Antibody variants against a bacterial cupin domain-containing protein

The target, a bacterial cupin domain-containing protein: MADRHTTEKLLEGERLSGKVTLFAKVTILPGDELPYHEHHGETEAYHILSGAGMYQDNDKTYPVQAGMTTFCEDGSGHAVSCAGEEPLVFLAMIQKKVE

The starting antibody Fv, with its heavy (HC) and light (LC) chains each numbered sequentially: VH: EVQLVQSGAEVKKPGSSVKVSCKASGYTVTYSSTSWVRQAPGQGLEWMGEIDLFYGGPYYAQKFQGRVTITADESTSTAYMELSSLRSEDTAVYYCARHSETQPGLAYWGQGTLVTVSS VL: NFMLTQPHSVSESPGKTVTISCTRSSGEFDKYRVQWYQQRPGSAPTTVIYRYNERPSGVPDRFSGSIDSSSNSASLTISGLKTEDEADYYCQSRERFQWAVVFGGGTKLTVL

Computed backbone of the complex, before any changes:
Amino acid sequence: MADRHTTEKLLEGERLSGKVTLFAKVTILPGDELPYHEHHGETEAYHILSGAGMYQDNDKTYPVQAGMTTFCEDGSGHAVSCAGEEPLVFLAMIQKKVE
Amino acid sequence: EVQLVQSGAEVKKPGSSVKVSCKASGYTVTYSSTSWVRQAPGQGLEWMGEIDLFYGGPYYAQKFQGRVTITADESTSTAYMELSSLRSEDTAVYYCARHSETQPGLAYWGQGTLVTVSS
Amino acid sequence: NFMLTQPHSVSESPGKTVTISCTRSSGEFDKYRVQWYQQRPGSAPTTVIYRYNERPSGVPDRFSGSIDSSSNSASLTISGLKTEDEADYYCQSRERFQWAVVFGGGTKLTVL
Repeated sequence: MADRHTTEKLLEGERLSGKVTLFAKVTILPGDELPYHEHHGETEAYHILSGAGMYQDNDKTYPVQAGMTTFCEDGSGHAVSCAGEEPLVFLAMIQKKVE
Repeated sequence: EVQLVQSGAEVKKPGSSVKVSCKASGYTVTYSSTSWVRQAPGQGLEWMGEIDLFYGGPYYAQKFQGRVTITADESTSTAYMELSSLRSEDTAVYYCARHSETQPGLAYWGQGTLVTVSS
Repeated sequence: NFMLTQPHSVSESPGKTVTISCTRSSGEFDKYRVQWYQQRPGSAPTTVIYRYNERPSGVPDRFSGSIDSSSNSASLTISGLKTEDEADYYCQSRERFQWAVVFGGGTKLTVL
């Protein structure tokens, strides 16, 4: 099977106000990753809570650590891997793009 | 511990479609991706595709692109695989699989669904 | 992308040791992305090794795994063979940041 991330939803249902499709805590264990994926009609932010990672933003890759926030634009793609010996933990929010 | 229960065996005619379901039951804290793997009689395992509803996908093996549709229904913890334009060589056992949420690389498998394609 | 090649069959006597190879056609194994599955007739596959050398709970320590970079191969080793070990064995891997999964062709283990 593909490598795994785990996703724990922090808010569900009506509390997402119909515009947010995911608000969750994601954990990536050492050596693991969330593979490259694109967003269409939506955007995604990660806010890093703990650990160290390598974040791919389209063609660019850079390290991330606690306190950093990433943002994947509509039409863009991204990936992240755990780069340290401790889990990479972050908040993820997916928002529908509206006018 | 997660258990995966798949829909029952099916007999199909060439040119038709089949849709196999895979329901996760037992304790589940988070939603994870679901993979589909098939095995023709006497043959090896063949990866068909995977879905992760929140992080992209479905993703398909090139061989099945255009014939396979993988979906998921989070509210029922059920994933689906639909294969269209069936041929006799599509006769196989179809498995769903999900990764462990606590042990990376460890997977749990459904019991398999036999799909027989014959005239 | 890459292929995983296994011997079609291996056989060995109870109490002995067998090694099943899994050779990658191009590029290197990522040790975190190497699994071995056991499949008995009529049953779904089960994991016996993940992350190239780790065992799930309940898998005996006579099952072990390794990677040899010089031959670009992963190996499943089963010591103290029992008749219950007779099954098909599949290696599995993938590339980092890609979703596509690759299985080896499978190896039928016969315990005589």

All structures here are computed rather than measured, so every effect on binding is a prediction.

Round 1. With the starting design as the baseline, what is the effect of tryptophan in place of HC Ser35 and asparagine in place of LC Arg51?

Result: The predicted effect is negative. In the baseline, HC Ser35 lies against target Met1, and LC Arg51 hydrogen-bonds to the backbone of target Pro30. The variant cannot be placed reliably, so crowding by tryptophan and the shorter reach of asparagine are only possible causes.

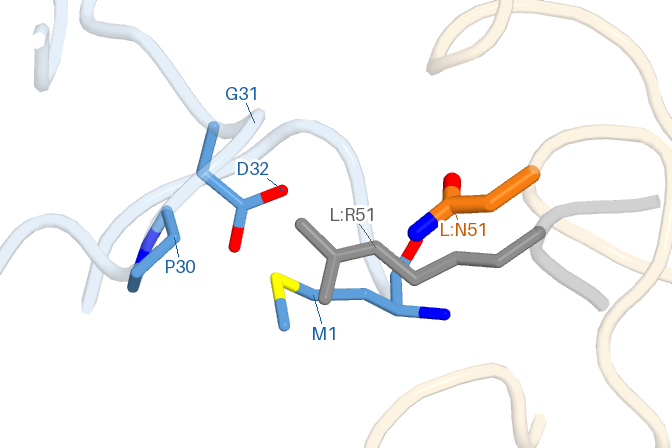
Asparagine in place of LC Arg51, with the old side chain gray, the new one orange, and target Pro30, Gly31 and Asp32 blue. Here and below, any dashes link polar atoms that lie close in one sampled model; a bond that most other predictions lack is treated as absent in the text.

Round 2. What does tyrosine in place of LC Arg94, in CDR-L3, do?

Result: It is predicted to weaken binding. Arginine touches target Ala2 and forms salt bridges with Asp3 and Glu33, whereas tyrosine only rests against Met1. Losing a positive charge beside these acids probably contributes.

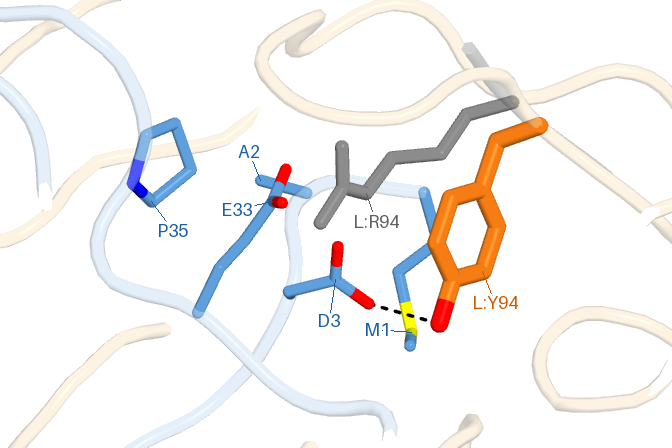
Tyrosine in place of LC Arg94, with target Met1, Asp3 and Glu33.

Round 3. How does leucine in place of HC Ser35 fare?

Result: Computed binding goes down sharply, and no dependable pose emerges. Both larger residues tried here appear in poorer variants, suggesting little room beside target Met1.

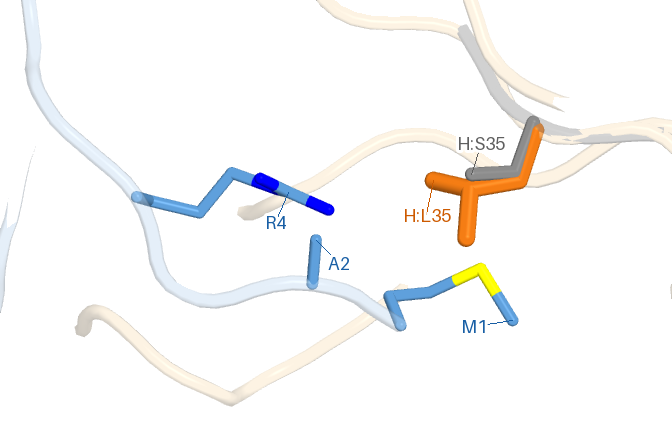
Leucine in place of HC Ser35, overlaid on the earlier pose, with target Met1, Ala2 and Arg4.

Round 4. What follows from phenylalanine in place of LC Arg33, in CDR-L1?

Result: The change is computed to be unfavorable. Arginine pairs with target Asp3 and Glu33 and hydrogen-bonds to the Gly31 backbone. The new pose is uncertain, but a ring with no polar group cannot supply such bonds, which may explain the loss.

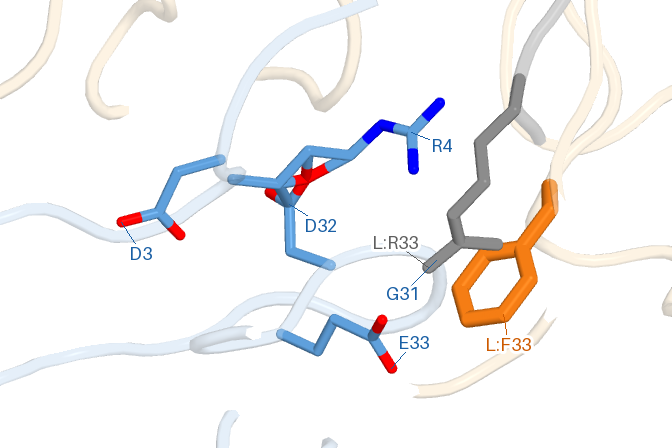
Phenylalanine in place of LC Arg33, with target Asp3, Gly31 and Glu33.

Round 5. What about valine in place of HC Tyr55 and serine in place of HC His99?

Result: The pair is predicted to strengthen binding and becomes the baseline. In CDR-H2, tyrosine contacts target His5, Leu34, His37 and Glu44, while valine covers Leu34, Pro35 and His37. In CDR-H3, serine keeps histidine's contact with target Arg4 but bonds to the backbone of Ala2 instead of His5. HC Phe54 leaves target Lys9 and gains His5, Val26 and Leu34, perhaps because a smaller neighbor lets it settle. Neither change can be credited alone.

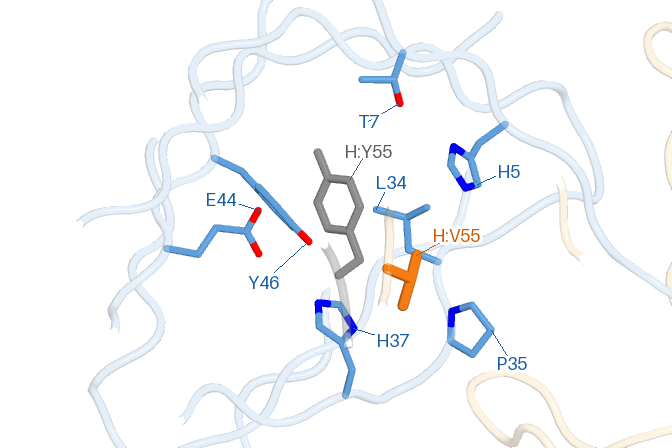
Valine in place of HC Tyr55, with target His5, Leu34, Pro35 and His37.

Round 6. What happens with phenylalanine in place of both HC Glu101 and HC Gly105?

Result: The predicted effect is strongly negative. The glutamate lies against target Arg4, and the glycine only grazes Ala2 and Asp32. The variant has no trustworthy pose; two rings may be too bulky for this part of CDR-H3.

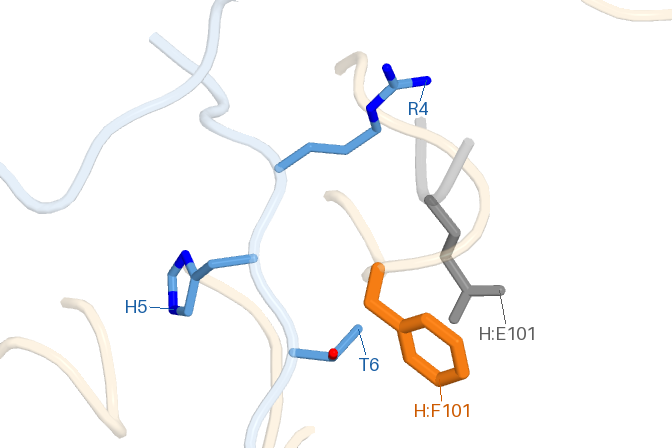
Phenylalanine in place of HC Glu101, with target Arg4, His5 and Thr6.

Round 7. How do alanine in place of HC Glu101 and methionine in place of HC Pro104 perform?

Result: Computed binding goes down. Alanine trades the target Arg4 contact for backbone bonds with Ala2 and Asp3. Methionine meets target Gly31 and Asp32, where proline meets Leu29 and Asp32. The cost may lie elsewhere, as LC Arg33 and LC Arg94 lose their salt bridges to target Asp3, and the latter also loses Glu33.

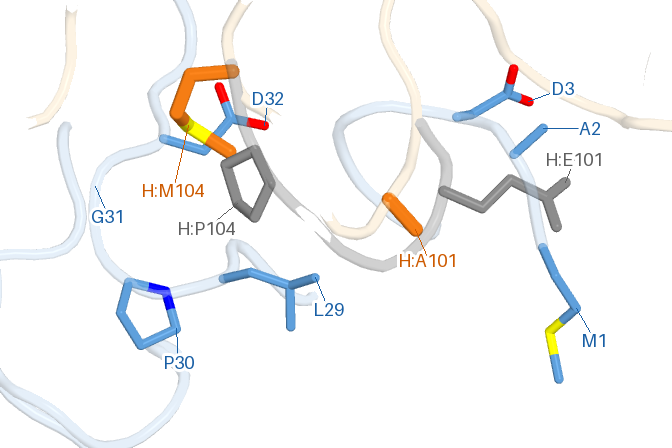
Methionine in place of HC Pro104 and alanine in place of HC Glu101, with target Ala2, Asp3, Leu29 and Asp32.

Round 8. What comes of serine in place of HC Pro104 and threonine in place of LC Phe97?

Result: Together they are computed to be highly unfavorable. Proline contacts target Leu29 and Asp32, and phenylalanine spreads across Met54, Gln56, Ala79, Val80 and Ser81. Small polar residues plausibly sacrifice this packing, though the variant's placement is unresolved.

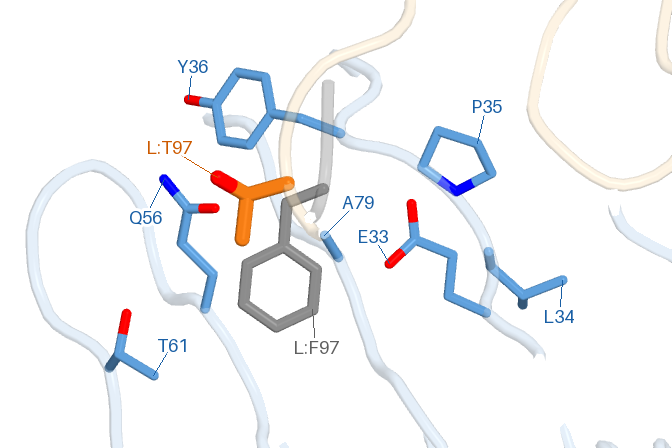
Threonine in place of LC Phe97, overlaid on the earlier pose, with target Tyr36, Gln56 and Ala79.

Round 9. What is the effect of glutamate in place of HC Asp52 and isoleucine in place of HC Gly105?

Result: The combination is predicted to weaken binding. Glutamate preserves the hydrogen bond to target His5, while isoleucine finds no lasting partner. Salt bridges appear elsewhere, but HC Phe54 loses target His5, Thr7 and Val26, which may matter more.

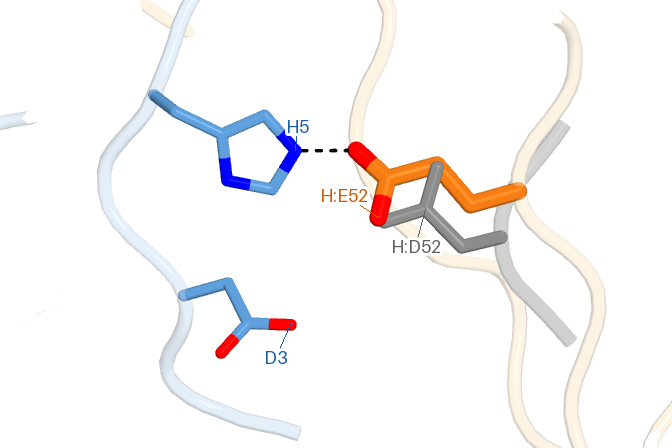
Glutamate in place of HC Asp52, with target Asp3 and His5.

Round 10. What about tryptophan in place of HC Val55 and proline in place of LC Arg94?

Result: The predicted effect is negative. The pose shifts, and tryptophan leaves target His37 while adding His5, Val26, Ile28 and Glu33. Proline touches target Asp3 without arginine's salt bridges, and HC Phe54 loses target His5 and Thr7. The larger ring's reach apparently does not compensate.

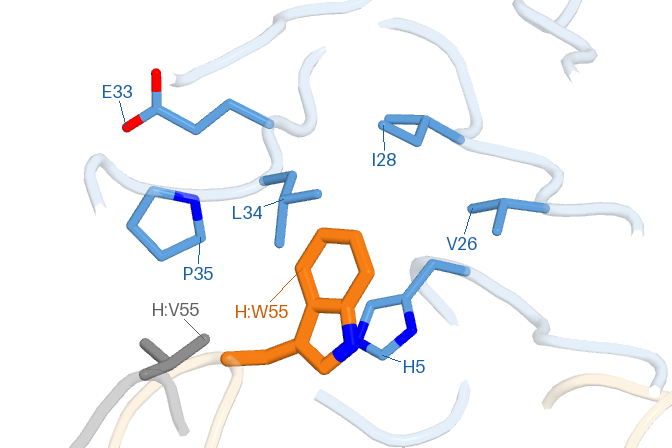
Tryptophan in place of HC Val55, with the old binder overlaid on the new pose beside target His5, Val26, Ile28 and Leu34.

Round 11. What does leucine in place of HC Val55 do?

Result: Computed binding goes down. Leucine keeps target Leu34 and Pro35 but exchanges His37 for His5. HC Tyr31 loses its hydrogen bond to target Lys9, and LC Arg33 its bridge to target Asp3. Since both residues are hydrophobic, shape seems to be the difference.

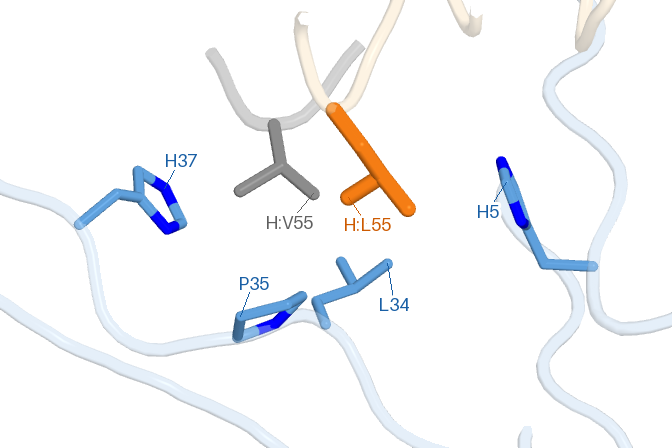
Leucine in place of HC Val55, with target His5, Leu34, Pro35 and His37.

Round 12. How do tyrosine in place of HC Val55 and leucine in place of LC Phe97 fare?

Result: Computed binding is about unchanged, and the baseline stays. Tyrosine leaves target Pro35 but adds His5, Leu22 and a hydrogen bond to Glu44. Leucine covers less surface than phenylalanine while retaining the backbone bonds to target Glu33 and Tyr36. Gains and losses may cancel.

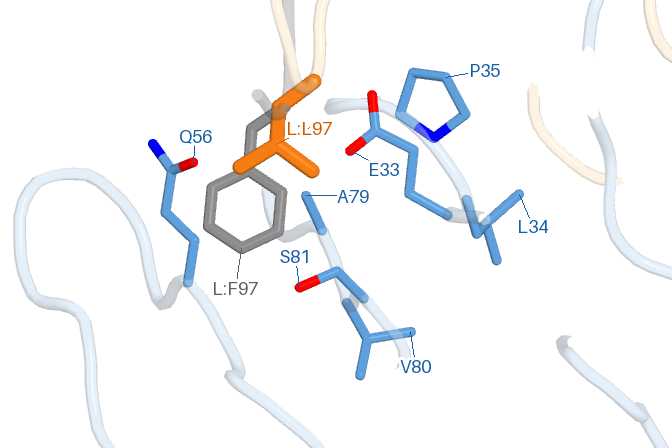
Leucine in place of LC Phe97, with target Glu33, Gln56, Ala79 and Ser81.

Round 13. What happens with tyrosine in place of both HC Val55 and LC Arg33?

Result: The pair is predicted to weaken binding greatly. It removes the valine lying against target Leu34, Pro35 and His37 and the charge paired with Asp3 and Glu33. Without a reliable pose, the contacts cannot say which matters.

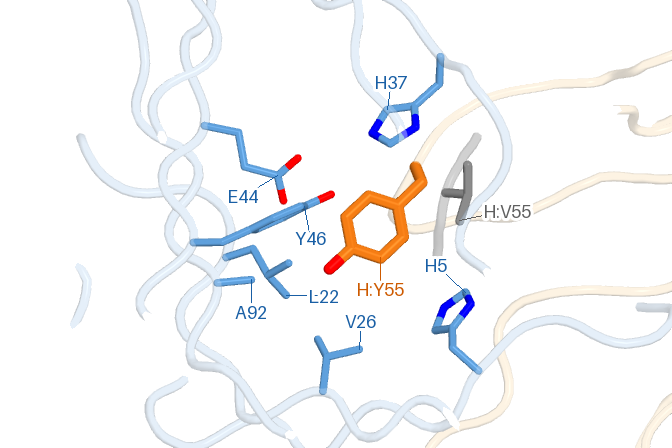
Tyrosine in place of HC Val55, with target His5, Leu22, His37 and Glu44.

Round 14. What does tyrosine in place of LC Arg33 do alone?

Result: The predicted effect is positive, and this variant becomes the baseline. Tyrosine gives up the salt bridges but lies against target Gly31 and Glu33 and hydrogen-bonds to Glu33. HC Val2 and HC Tyr27 gain contacts with target Ala2 and Met1, respectively. The hydroxyl may be what phenylalanine lacks in round 4, although the baselines differ. Comparison with round 13 shows that, alongside LC Tyr33, the predictions strongly prefer valine to tyrosine at HC position 55.

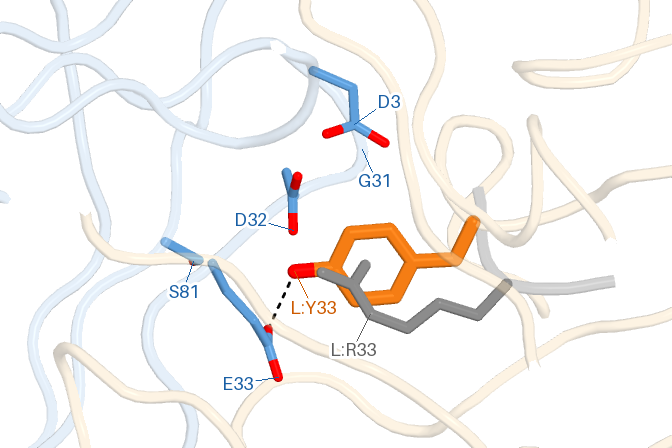
Tyrosine in place of LC Arg33, with target Asp3, Gly31 and Glu33.

Round 15. What follows from tyrosine in place of LC Trp99, in CDR-L3?

Result: Computed binding goes down steeply. Tryptophan rests on target Pro35 and hydrogen-bonds to the Tyr36 backbone, whereas tyrosine holds no stable contact. LC Phe97 also loses its backbone bond to target Tyr36. The indole's shape and NH group probably anchor this loop.

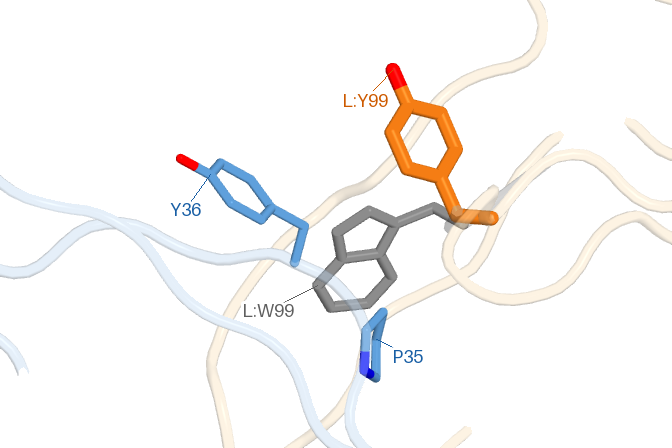
Tyrosine in place of LC Trp99, with target Pro35 and Tyr36.

Round 16. How does asparagine in place of HC Ser99 perform?

Result: The predicted effect is roughly neutral, so serine stays. Contact moves from target Arg4 to Asp3, and HC Val2 loses target Ala2. Either small polar residue seems acceptable beside this charged segment.

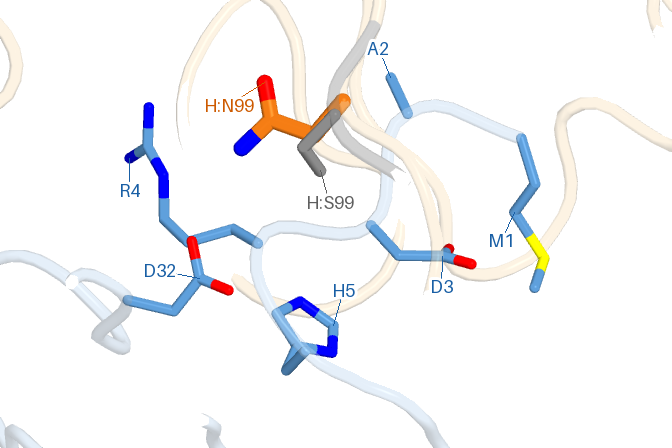
Asparagine in place of HC Ser99, with target Ala2, Asp3 and Arg4.

Round 17. What comes of proline in place of HC Ser99 and leucine in place of HC Glu101?

Result: The changes are computed to be very unfavorable. Proline keeps target Arg4 and adds Asp3, and leucine meets Met1 and Thr6 where glutamate only skims the target. These contacts do not explain the drop; proline may strain CDR-H3, or the lost charge may matter.

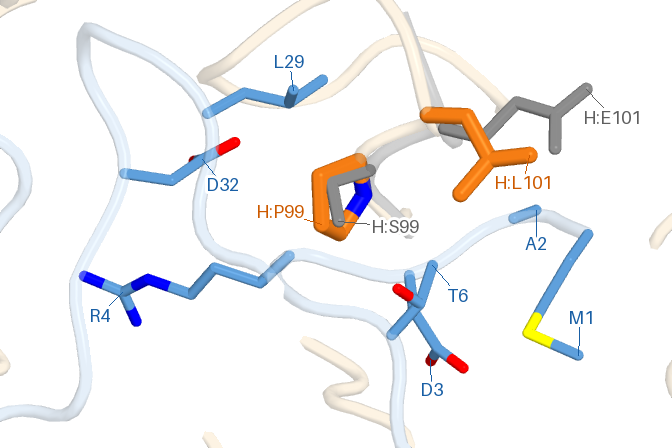
Leucine in place of HC Glu101 and proline in place of HC Ser99, with target Met1, Asp3, Arg4 and Thr6.

Round 18. What is the effect of tyrosine in place of HC Arg98?

Result: It is predicted to weaken binding severely. Arginine only brushes target Asp3, and the variant has no credible pose, so direct contacts explain little. At the base of CDR-H3, arginine may support the loop's shape.

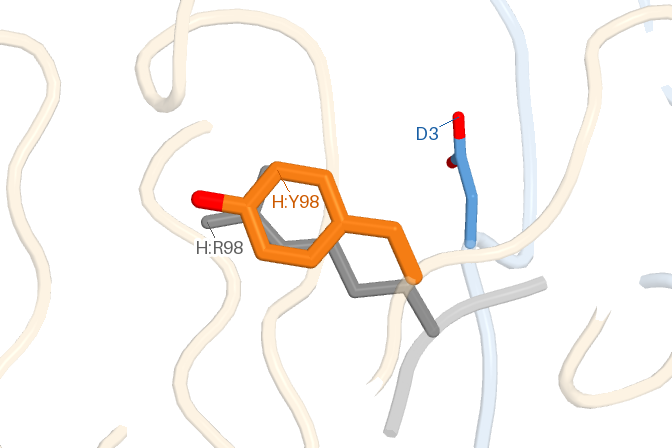
Tyrosine in place of HC Arg98, with target Asp3.

The best design overall comes from round 14 and carries valine in place of HC Tyr55, serine in place of HC His99 and tyrosine in place of LC Arg33. Its predicted binding is far better than the starting design's, with moderate confidence in the modeled interface.

Its sequence: VH: EVQLVQSGAEVKKPGSSVKVSCKASGYTVTYSSTSWVRQAPGQGLEWMGEIDLFVGGPYYAQKFQGRVTITADESTSTAYMELSSLRSEDTAVYYCARSSETQPGLAYWGQGTLVTVSS VL: NFMLTQPHSVSESPGKTVTISCTRSSGEFDKYYVQWYQQRPGSAPTTVIYRYNERPSGVPDRFSGSIDSSSNSASLTISGLKTEDEADYYCQSRERFQWAVVFGGGTKLTVL

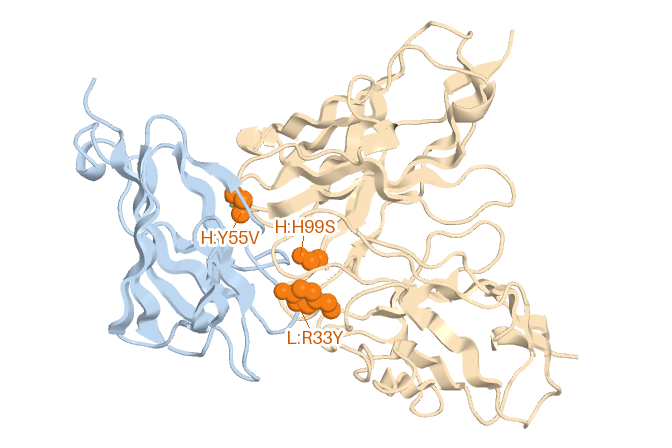
The whole final complex, with the target pale blue, the binder pale orange and side chains that differ from the start as orange spheres.

Against this target, the predictions favor aromatic residues and hydrogen bonds along its loop from Pro30 to His37. LC Tyr33 offers a ring and a hydroxyl to target Glu33, LC Trp99 holds target Pro35 and Tyr36, and LC Arg51 reaches the target Pro30 backbone. LC Phe97 bonds to this loop through its backbone and covers the target strands around Met54 and Ala79, though leucine is tolerated there in one pairing.

On the heavy chain, they favor compact, hydrophobic HC Val55 against target Leu34, Pro35 and His37, beside the HC Phe54 ring on target Leu22, Val26 and Leu34. HC Asp52 bonds to target His5, and a small polar residue at HC position 99 suits the target's N-terminal segment.

The predictions argue against bulk at HC position 35, leucine at HC position 55, phenylalanine at LC position 33, and tyrosine in place of LC Arg94, LC Trp99 or HC Arg98. Judging only from paired changes, they also favor keeping HC Glu101, HC Pro104 and HC Gly105 over adding hydrophobic bulk to CDR-H3.